Nanobody mutations against transcription-repair coupling factor

The target is transcription-repair coupling factor from Bacteroidota, possibly a single domain of it: MISAGFVHTVYFWLKEGTTEADKAEFEKGLAGLGEIDTVQTIFFGPPAQTPRDVVDNSYGYGLTLLFKNRADQDSYQVNPDHDKFIEAHSHLWERVQVYDYLVK

The starting nanobody, numbered sequentially along its chain, is: QVQLQESGGGLVQAGGSLRLSCTVSGRTSSAYTLGWFRQAAGKGREFVAAMDWLNGSTYHTDSVKGRFTISKDSAKNTMYLQMNSLKPEDTAVYYCAHGLNIYRFLLAPEKLNWGQGTQVTVSS

Predicted structure:
């Protein structure tokens, strides 16, 4: 059973001209974030492309990370493997949007 | 690998203004945060303001909110700190700092890349 108290969700818009090889390496990077010790659960992937005007389908990848609490998310944000992720892949990002929320 | 060059410090009367500059050179990722700390005589370094370079998001400590404005010139790789309505308590050495995200500034400032500092003195 997952006892997550903090949800960190990120949407990435990728630069025009990003290759399939770049995307494949980015996906490996995303998966690697799940190995960081405070991450309880990771989900990532492309937009589901569901209809309705309220659905924003414009991003390239979504990422959701579950943490026990705020302190564990803070620890993730300064983890050296998180640094490596930024260094390796941030050249692909046009825009990043983050939503952090508490689990009730 | 990241090098930071500050400028713009000096002596000013209370109520006056100064603009600090920090130019970034060397190797850095495409996403990073630049910001300012300050250190008054006999005190530790304290966070002042920062900007996420990719998204342009800004952060300010409460004591400077409304008086200091952080901005950038991407073509010159330069961050600015516009300091208005200066008070004697703003007197300090101001340091430019570079990190991969805002969390380094707030939680692990010892791991940032630091500039040499520029003195700001506000006389009453």
């Amino acid at each position: 059973m997952i006892s997550a108290g903090f949800v960190h969700t990120v949407y990435f818009w990728l630069k025009e001209g990003t290759t399939e090889a770049d995307k494949a390496e980015f996906e490996k990077g995303l998966a690697g974030l799940g190995e960081i010790d405070t991450v309880q659960t990771i989900f990532f992937g492309p937009p589901a492309q569901t209809p309705r005007d309220v659905v924003d389908n414009s991003y390239g990848y979504g990422l959701t990370l579950l943490f026990k609490n705020r302190a564990d998310q803070d620890s993730y944000q300064v983890n050296p493997d998180h640094d490596k992720f930024i260094e390796a892949h941030s050249h692909l990002w046009e825009r990043v949007q983050v939503y952090d929320y508490l689990v009730k | 690998q990241v090098q930071l060059q500050e400028s713009g410090g000096g002596l000013v009367q209370a109520g006056g203004s100064l603009r600090l500059s920090c130019t970034v050179s060397g190797r850095t990722s495409s996403a990073y945060t630049l910001g300012w700390f300050r250190q008054a005589a006999g005190k530790g370094r304290e966070f002042v303001a920062a900007m996420d370079w990719l998204n342009g998001s800004t952060y300010h400590t409460d004591s400077v909110k409304g008086r200091f404005t952080i901005s950038k010139d991407s073509a010159k790789n330069t961050m600015y700190l516009q300091m208005n309505s200066l008070k004697p308590e703003d007197t300090a050495v101001y340091y430019c700092a570079h990190g991969l995200n805002i969390y380094r500034f707030l939680l692990a400032p010892e791991k940032l890349n630091w500039g040499q500092g520029t003195q700001v003195t506000v006389s009453s």

Every structure here is computed, and every statement about binding is a prediction from a modeled interface, not a measurement.

Carrying Tyr103 to Val in the nanobody's CDR3, the modeled complex appears far less stable than with the parent sequence, here the starting design. Tyr103 rests against the target's Gln77, whereas the valine candidate has no reliable placement on the target. A short, branched side chain may be unable to replace the ring's broad surface.

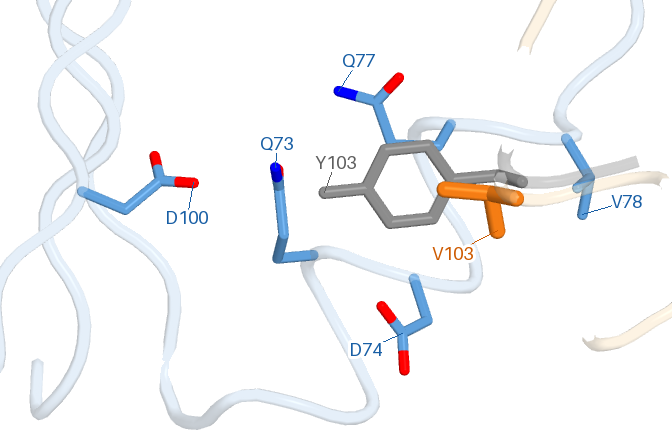
Tyr103 to Val near the target's Asp74 and Gln77, with the old side chain gray, the new one orange and target residues blue. The close-ups each come from a single predicted structure, whose polar contacts are dashed; the description keeps to bonds found in a majority of the models.

Ala31 to Gly, in CDR1, greatly impairs predicted binding. Ala31 hydrogen-bonds through its backbone to the target's Ser90 and lies against Trp93. Glycine gives up the methyl group and loosens the backbone, either of which could explain why no dependable pose emerges.

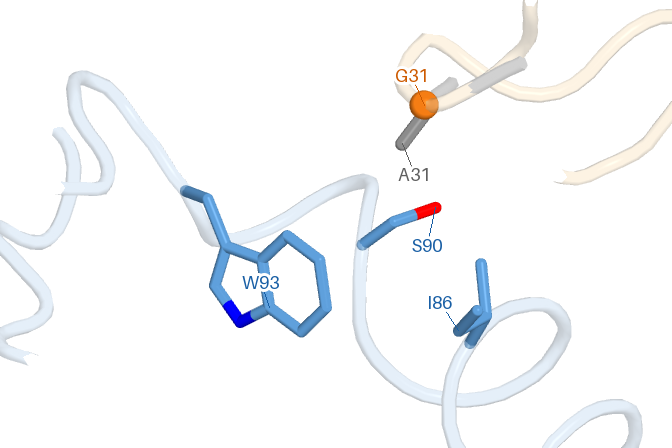
Ala31 to Gly, with the target's Ile86, Ser90 and Trp93.

Think of Tyr103 to Lys as a large downgrade to predicted binding. Acidic target residues such as Asp74 lie nearby, yet the candidate finds no convincing pose. A flexible, charged chain seems a poor substitute for the ring on the target's Gln77.

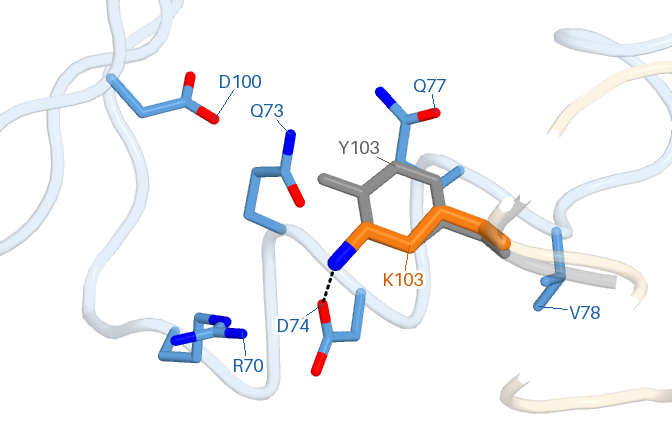
Tyr103 to Lys near the target's Asp74, Gln77 and Asp100.

In simulations of the complex, the Ala31 to Arg candidate binds far less favorably than the parent sequence. Its placement is uncertain, and arginine is probably too bulky for alanine's spot against the target's Trp93. With glycine also disfavored, the site appears to need a small side chain.

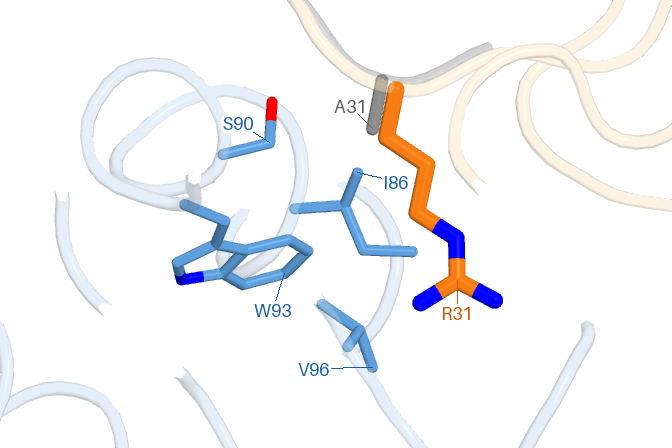
Ala31 to Arg, with the target's Ser90, Trp93 and Val96.

With Ser30 to Ala in CDR1, the modeled complex appears about as stable as before. Alanine keeps serine's backbone hydrogen bond to the target's Ser90 and its packing against Ser90 and His91. The hydroxyl therefore seems dispensable, but removing it earns nothing and the mutation is not retained.

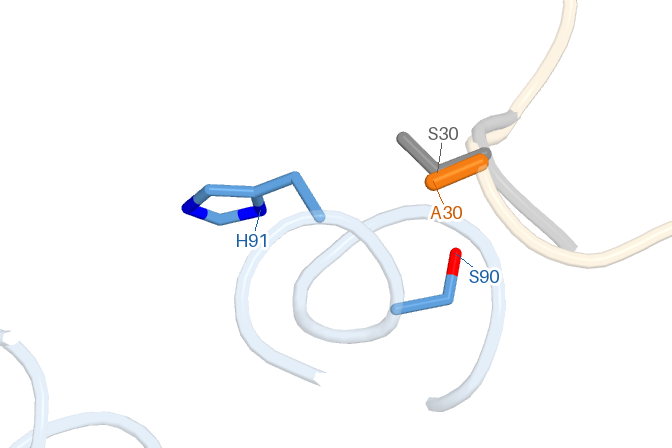
Ser30 to Ala beside the target's Ser90 and His91.

Ser29 to Lys, also in CDR1, sharply weakens predicted binding. Ser29 only grazes the target's Ile86, Glu87 and Ser90. Lysine could in principle pair with Glu87, but the candidate has no trustworthy pose, a loss that serine's faint contacts do not explain.

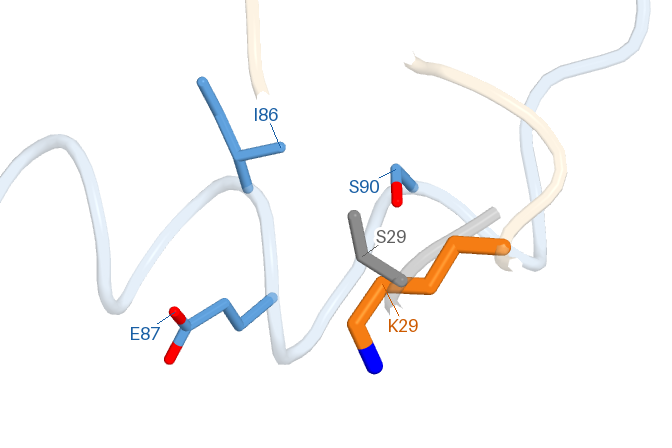
Ser29 to Lys, with the target's Ile86, Glu87 and Ser90.

Ser30 to Leu counts as a major downgrade to predicted binding. Serine sits close against the target's Ser90 and His91, and with leucine the complex cannot be modeled with confidence. Since alanine is tolerated, added bulk is a likelier cause than the missing hydroxyl.

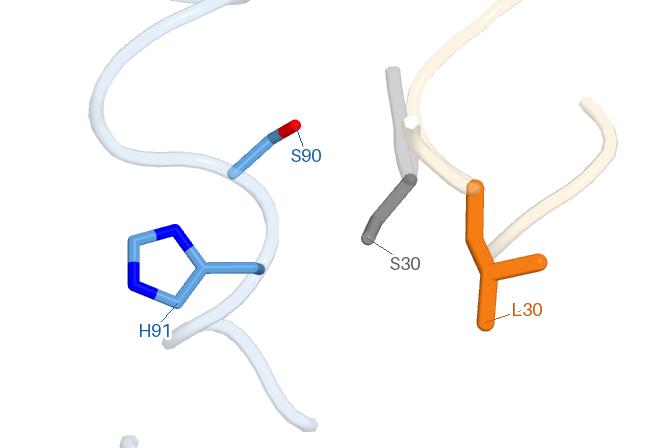
Ser30 to Leu laid onto the earlier design's pose, beside the target's Ser90 and His91.

In simulation, the Tyr103 to Leu candidate binds much less favorably than the parent sequence. Leucine is larger than valine, yet it too leaves the pose unresolved. Hydrophobicity alone does not appear to reproduce what tyrosine offers the target's Gln77.

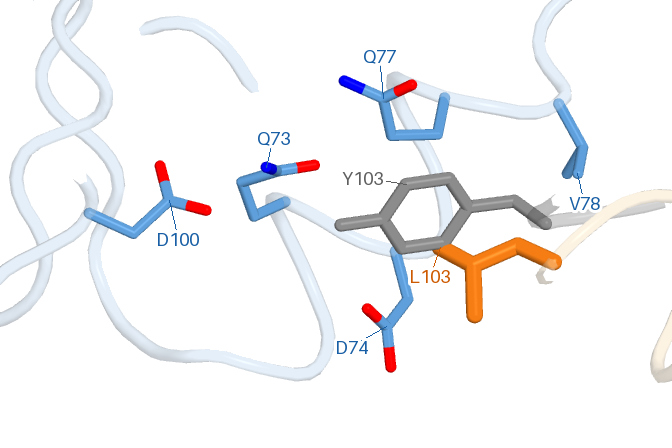
Tyr103 to Leu near the target's Gln73, Gln77 and Val78.

Carrying Ser29 to Trp, the predicted complex appears much less stable. The large ring might have extended serine's light contact with the target's helix, but no credible arrangement results. As with lysine, the contacts offer no clear cause.

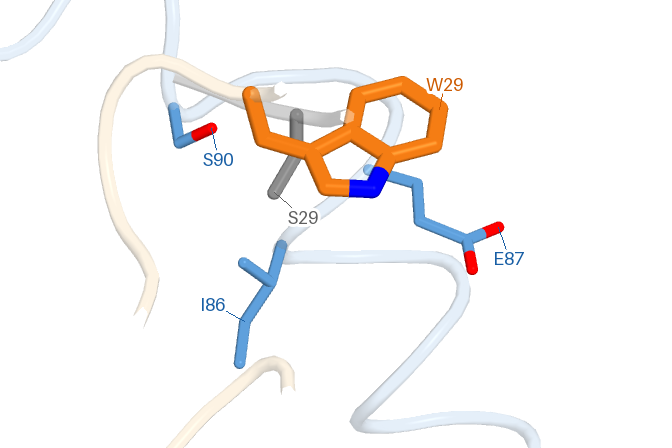
Ser29 to Trp near the target's Ile86, Glu87 and Ser90.

Ser30 to Gly is worth a look, because it improves predicted binding. Glycine keeps the backbone hydrogen bond to the target's Ser90 while shedding the packing against Ser90 and His91. The backbone seems to do the useful work, and having no side chain may let it settle more comfortably. This candidate becomes the parent sequence.

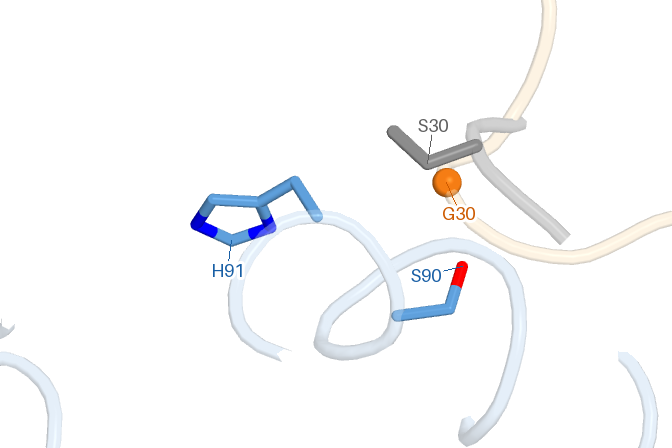
Ser30 to Gly, with the target's Ser90 and His91.

Think of Ser29 to Arg as a steep downgrade to predicted binding. Arginine trades serine's glancing contacts for packing on the target's His91, but the hydrogen bonds from the nanobody's Gly30 to Ser90 and from its Asn101 to Gln77 disappear. The new contact seems to come at the cost of seating both CDR1 and CDR3.

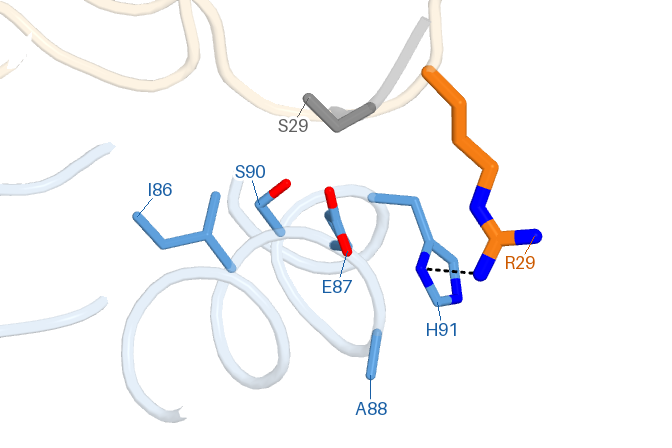
Ser29 to Arg near the target's Glu87, Ser90 and His91.

In the modeled complex, the Ser29 to Asp candidate binds far less favorably than the parent sequence. Aspartate forms a salt bridge with the target's Lys15, which serine does not touch, while the nanobody's Gly30 loses its backbone bond to Ser90. The charge pair apparently cannot make up for a disturbed CDR1.

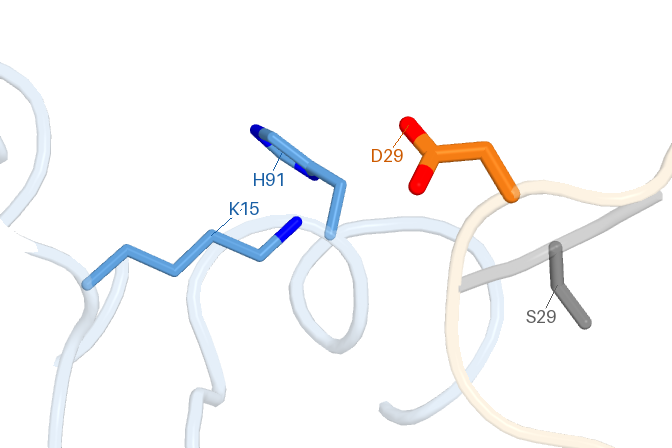
Ser29 to Asp, with the old binder laid onto the new pose, near the target's Lys15 and His91.

Carrying Arg104 to Phe in CDR3, the modeled complex appears about as stable as with the parent sequence. Arginine packs against the target's Val78, hydrogen-bonds to its backbone and forms a salt bridge with Asp83. Phenylalanine merely rests against Val78 and Asp83, suggesting that arginine's polar bonds are replaceable. The parent sequence is unchanged.

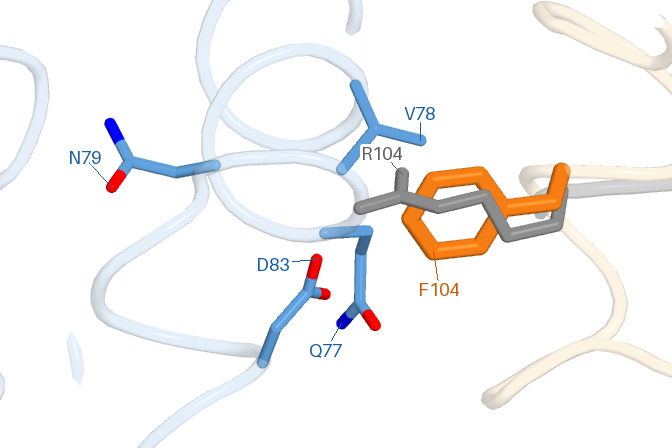
Arg104 to Phe beside the target's Val78 and Asp83.

Tyr103 to Gln impairs predicted binding, plainly but not drastically. Glutamine still lies against the target's Gln77, so the contacts alone do not explain the drop. Its flat, polar amide may partly imitate tyrosine, though the milder loss could also reflect Gly30, which the earlier candidates at this position lack.

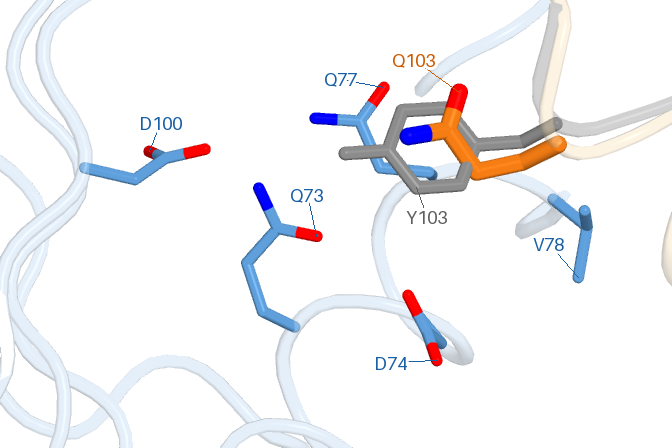
Tyr103 to Gln, with the target's Asp74, Gln77 and Val78.

Gly30 to Val amounts to a large downgrade to predicted binding. Glycine's backbone bonds to the target's Ser90, whereas valine yields no reliable pose. This fits a size limit at position 30, where glycine is favored, serine and alanine are tolerated, and valine and leucine presumably crowd the helix.

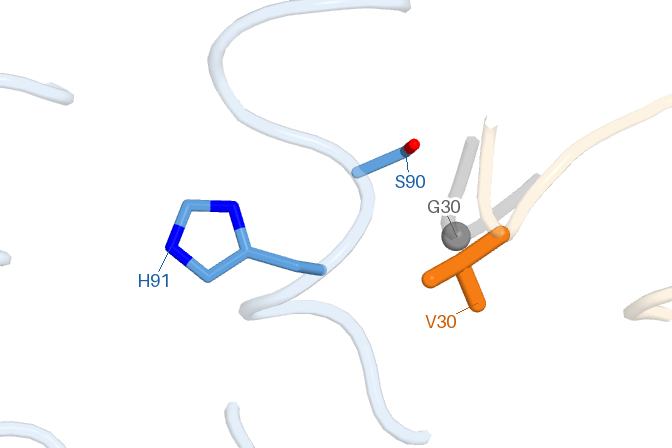
Gly30 to Val beside the target's Ser90 and His91.

In simulations, the Ser29 to Gly candidate binds much less favorably than the parent sequence. Glycine makes no lasting contact with the target, and the nanobody's Asn101 loses its hydrogen bond to Gln77. Crowding cannot explain this. With small, large, acidic and basic replacements all disfavored, serine may instead help hold CDR1 in shape.

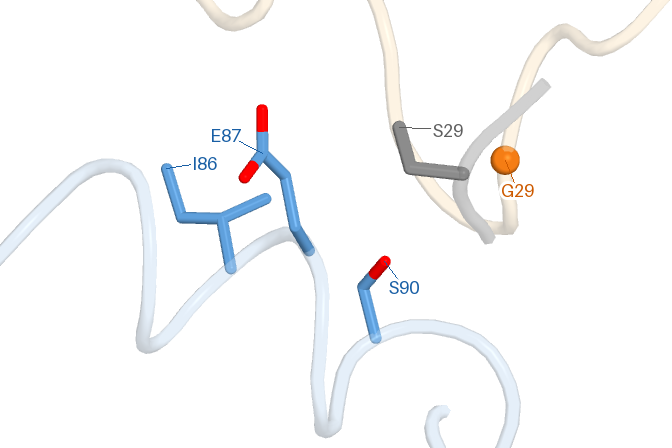
Ser29 to Gly, with the target's Ile86, Glu87 and Ser90.

With Leu54 to Glu in CDR2, the predicted complex appears far less stable. In the parent sequence, leucine lies across the target's Trp93, Glu94 and Arg95, while the glutamate candidate has no dependable placement. Losing nonpolar contact with Trp93 and bringing a negative charge near Glu94 probably outweigh any attraction to Arg95.

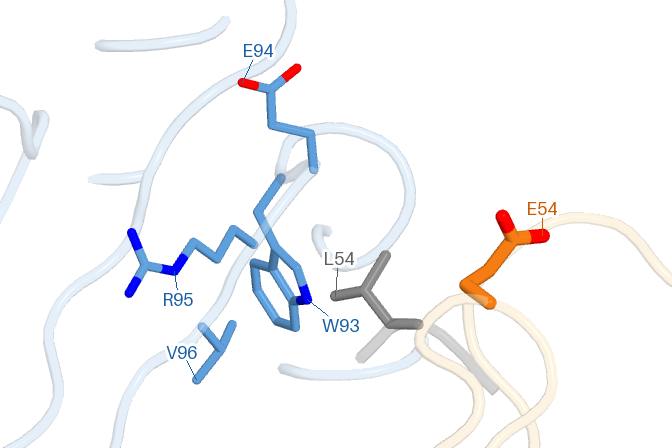
Leu54 to Glu near the target's Trp93, Glu94 and Arg95.

Arg104 to Ser is worth a look, because it strengthens predicted binding. Serine only brushes the target's Val78, but the nanobody's Lys111 takes over arginine's hydrogen bond to the Val78 backbone and its salt bridge with Asp83. The small side chain seems to clear the way for lysine, which bulky phenylalanine may not do. This mutation is kept.

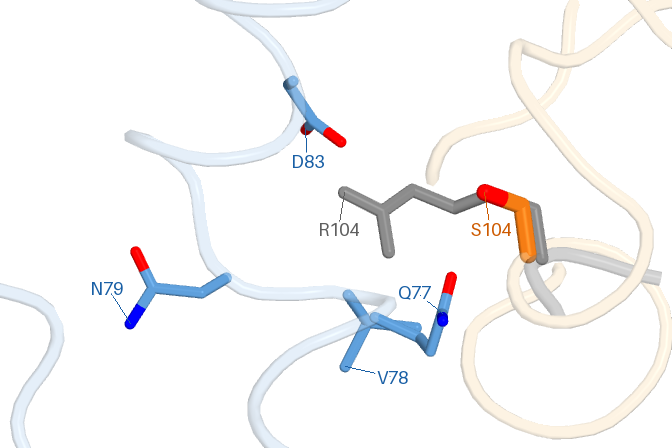
Arg104 to Ser, with the target's Val78 and Asp83.

The best design overall combines Ser30 to Gly with Arg104 to Ser. It has a confidently modeled interface and is predicted to bind far better than the start: QVQLQESGGGLVQAGGSLRLSCTVSGRTSGAYTLGWFRQAAGKGREFVAAMDWLNGSTYHTDSVKGRFTISKDSAKNTMYLQMNSLKPEDTAVYYCAHGLNIYSFLLAPEKLNWGQGTQVTVSS

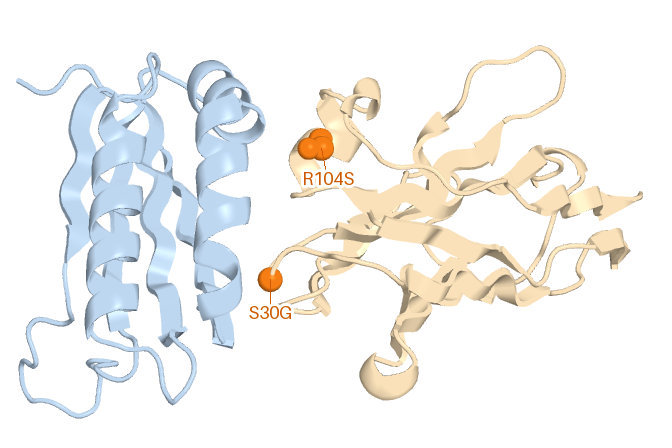
The whole final complex, with the target pale blue, the nanobody pale orange and side chains that differ from the start as orange spheres.

Against this target, the predictions favor a compact CDR1 whose backbone reaches the target's Ser90, with glycine at nanobody position 30, alanine at 31 against the target's Trp93, and serine left at 29. In CDR2, they favor nonpolar Leu54 on Trp93 over glutamate, while Asn55 hydrogen-bonds to the backbone of the target's Val96.

In CDR3, they favor aromatic Tyr103 against the target's Asp74 and Gln77, and a small residue at 104 that leaves the target's Val78 backbone and Asp83 to the positively charged Lys111. The nanobody's Leu100 covers Asp83, Ile86 and Glu87, its Asn101 hydrogen-bonds to Gln77, and its Leu107 rests on Asp74. Support for these residues, as for Asn55 and Lys111, comes from modeled contacts alone, since none is mutated.

The predictions argue against bulk at nanobody positions 30 and 31, glycine at 31, replacing Ser29 or Tyr103, and a negative charge at 54. They also disfavor gaining a peripheral contact at the expense of the hydrogen bonds to the target's Ser90 and Gln77.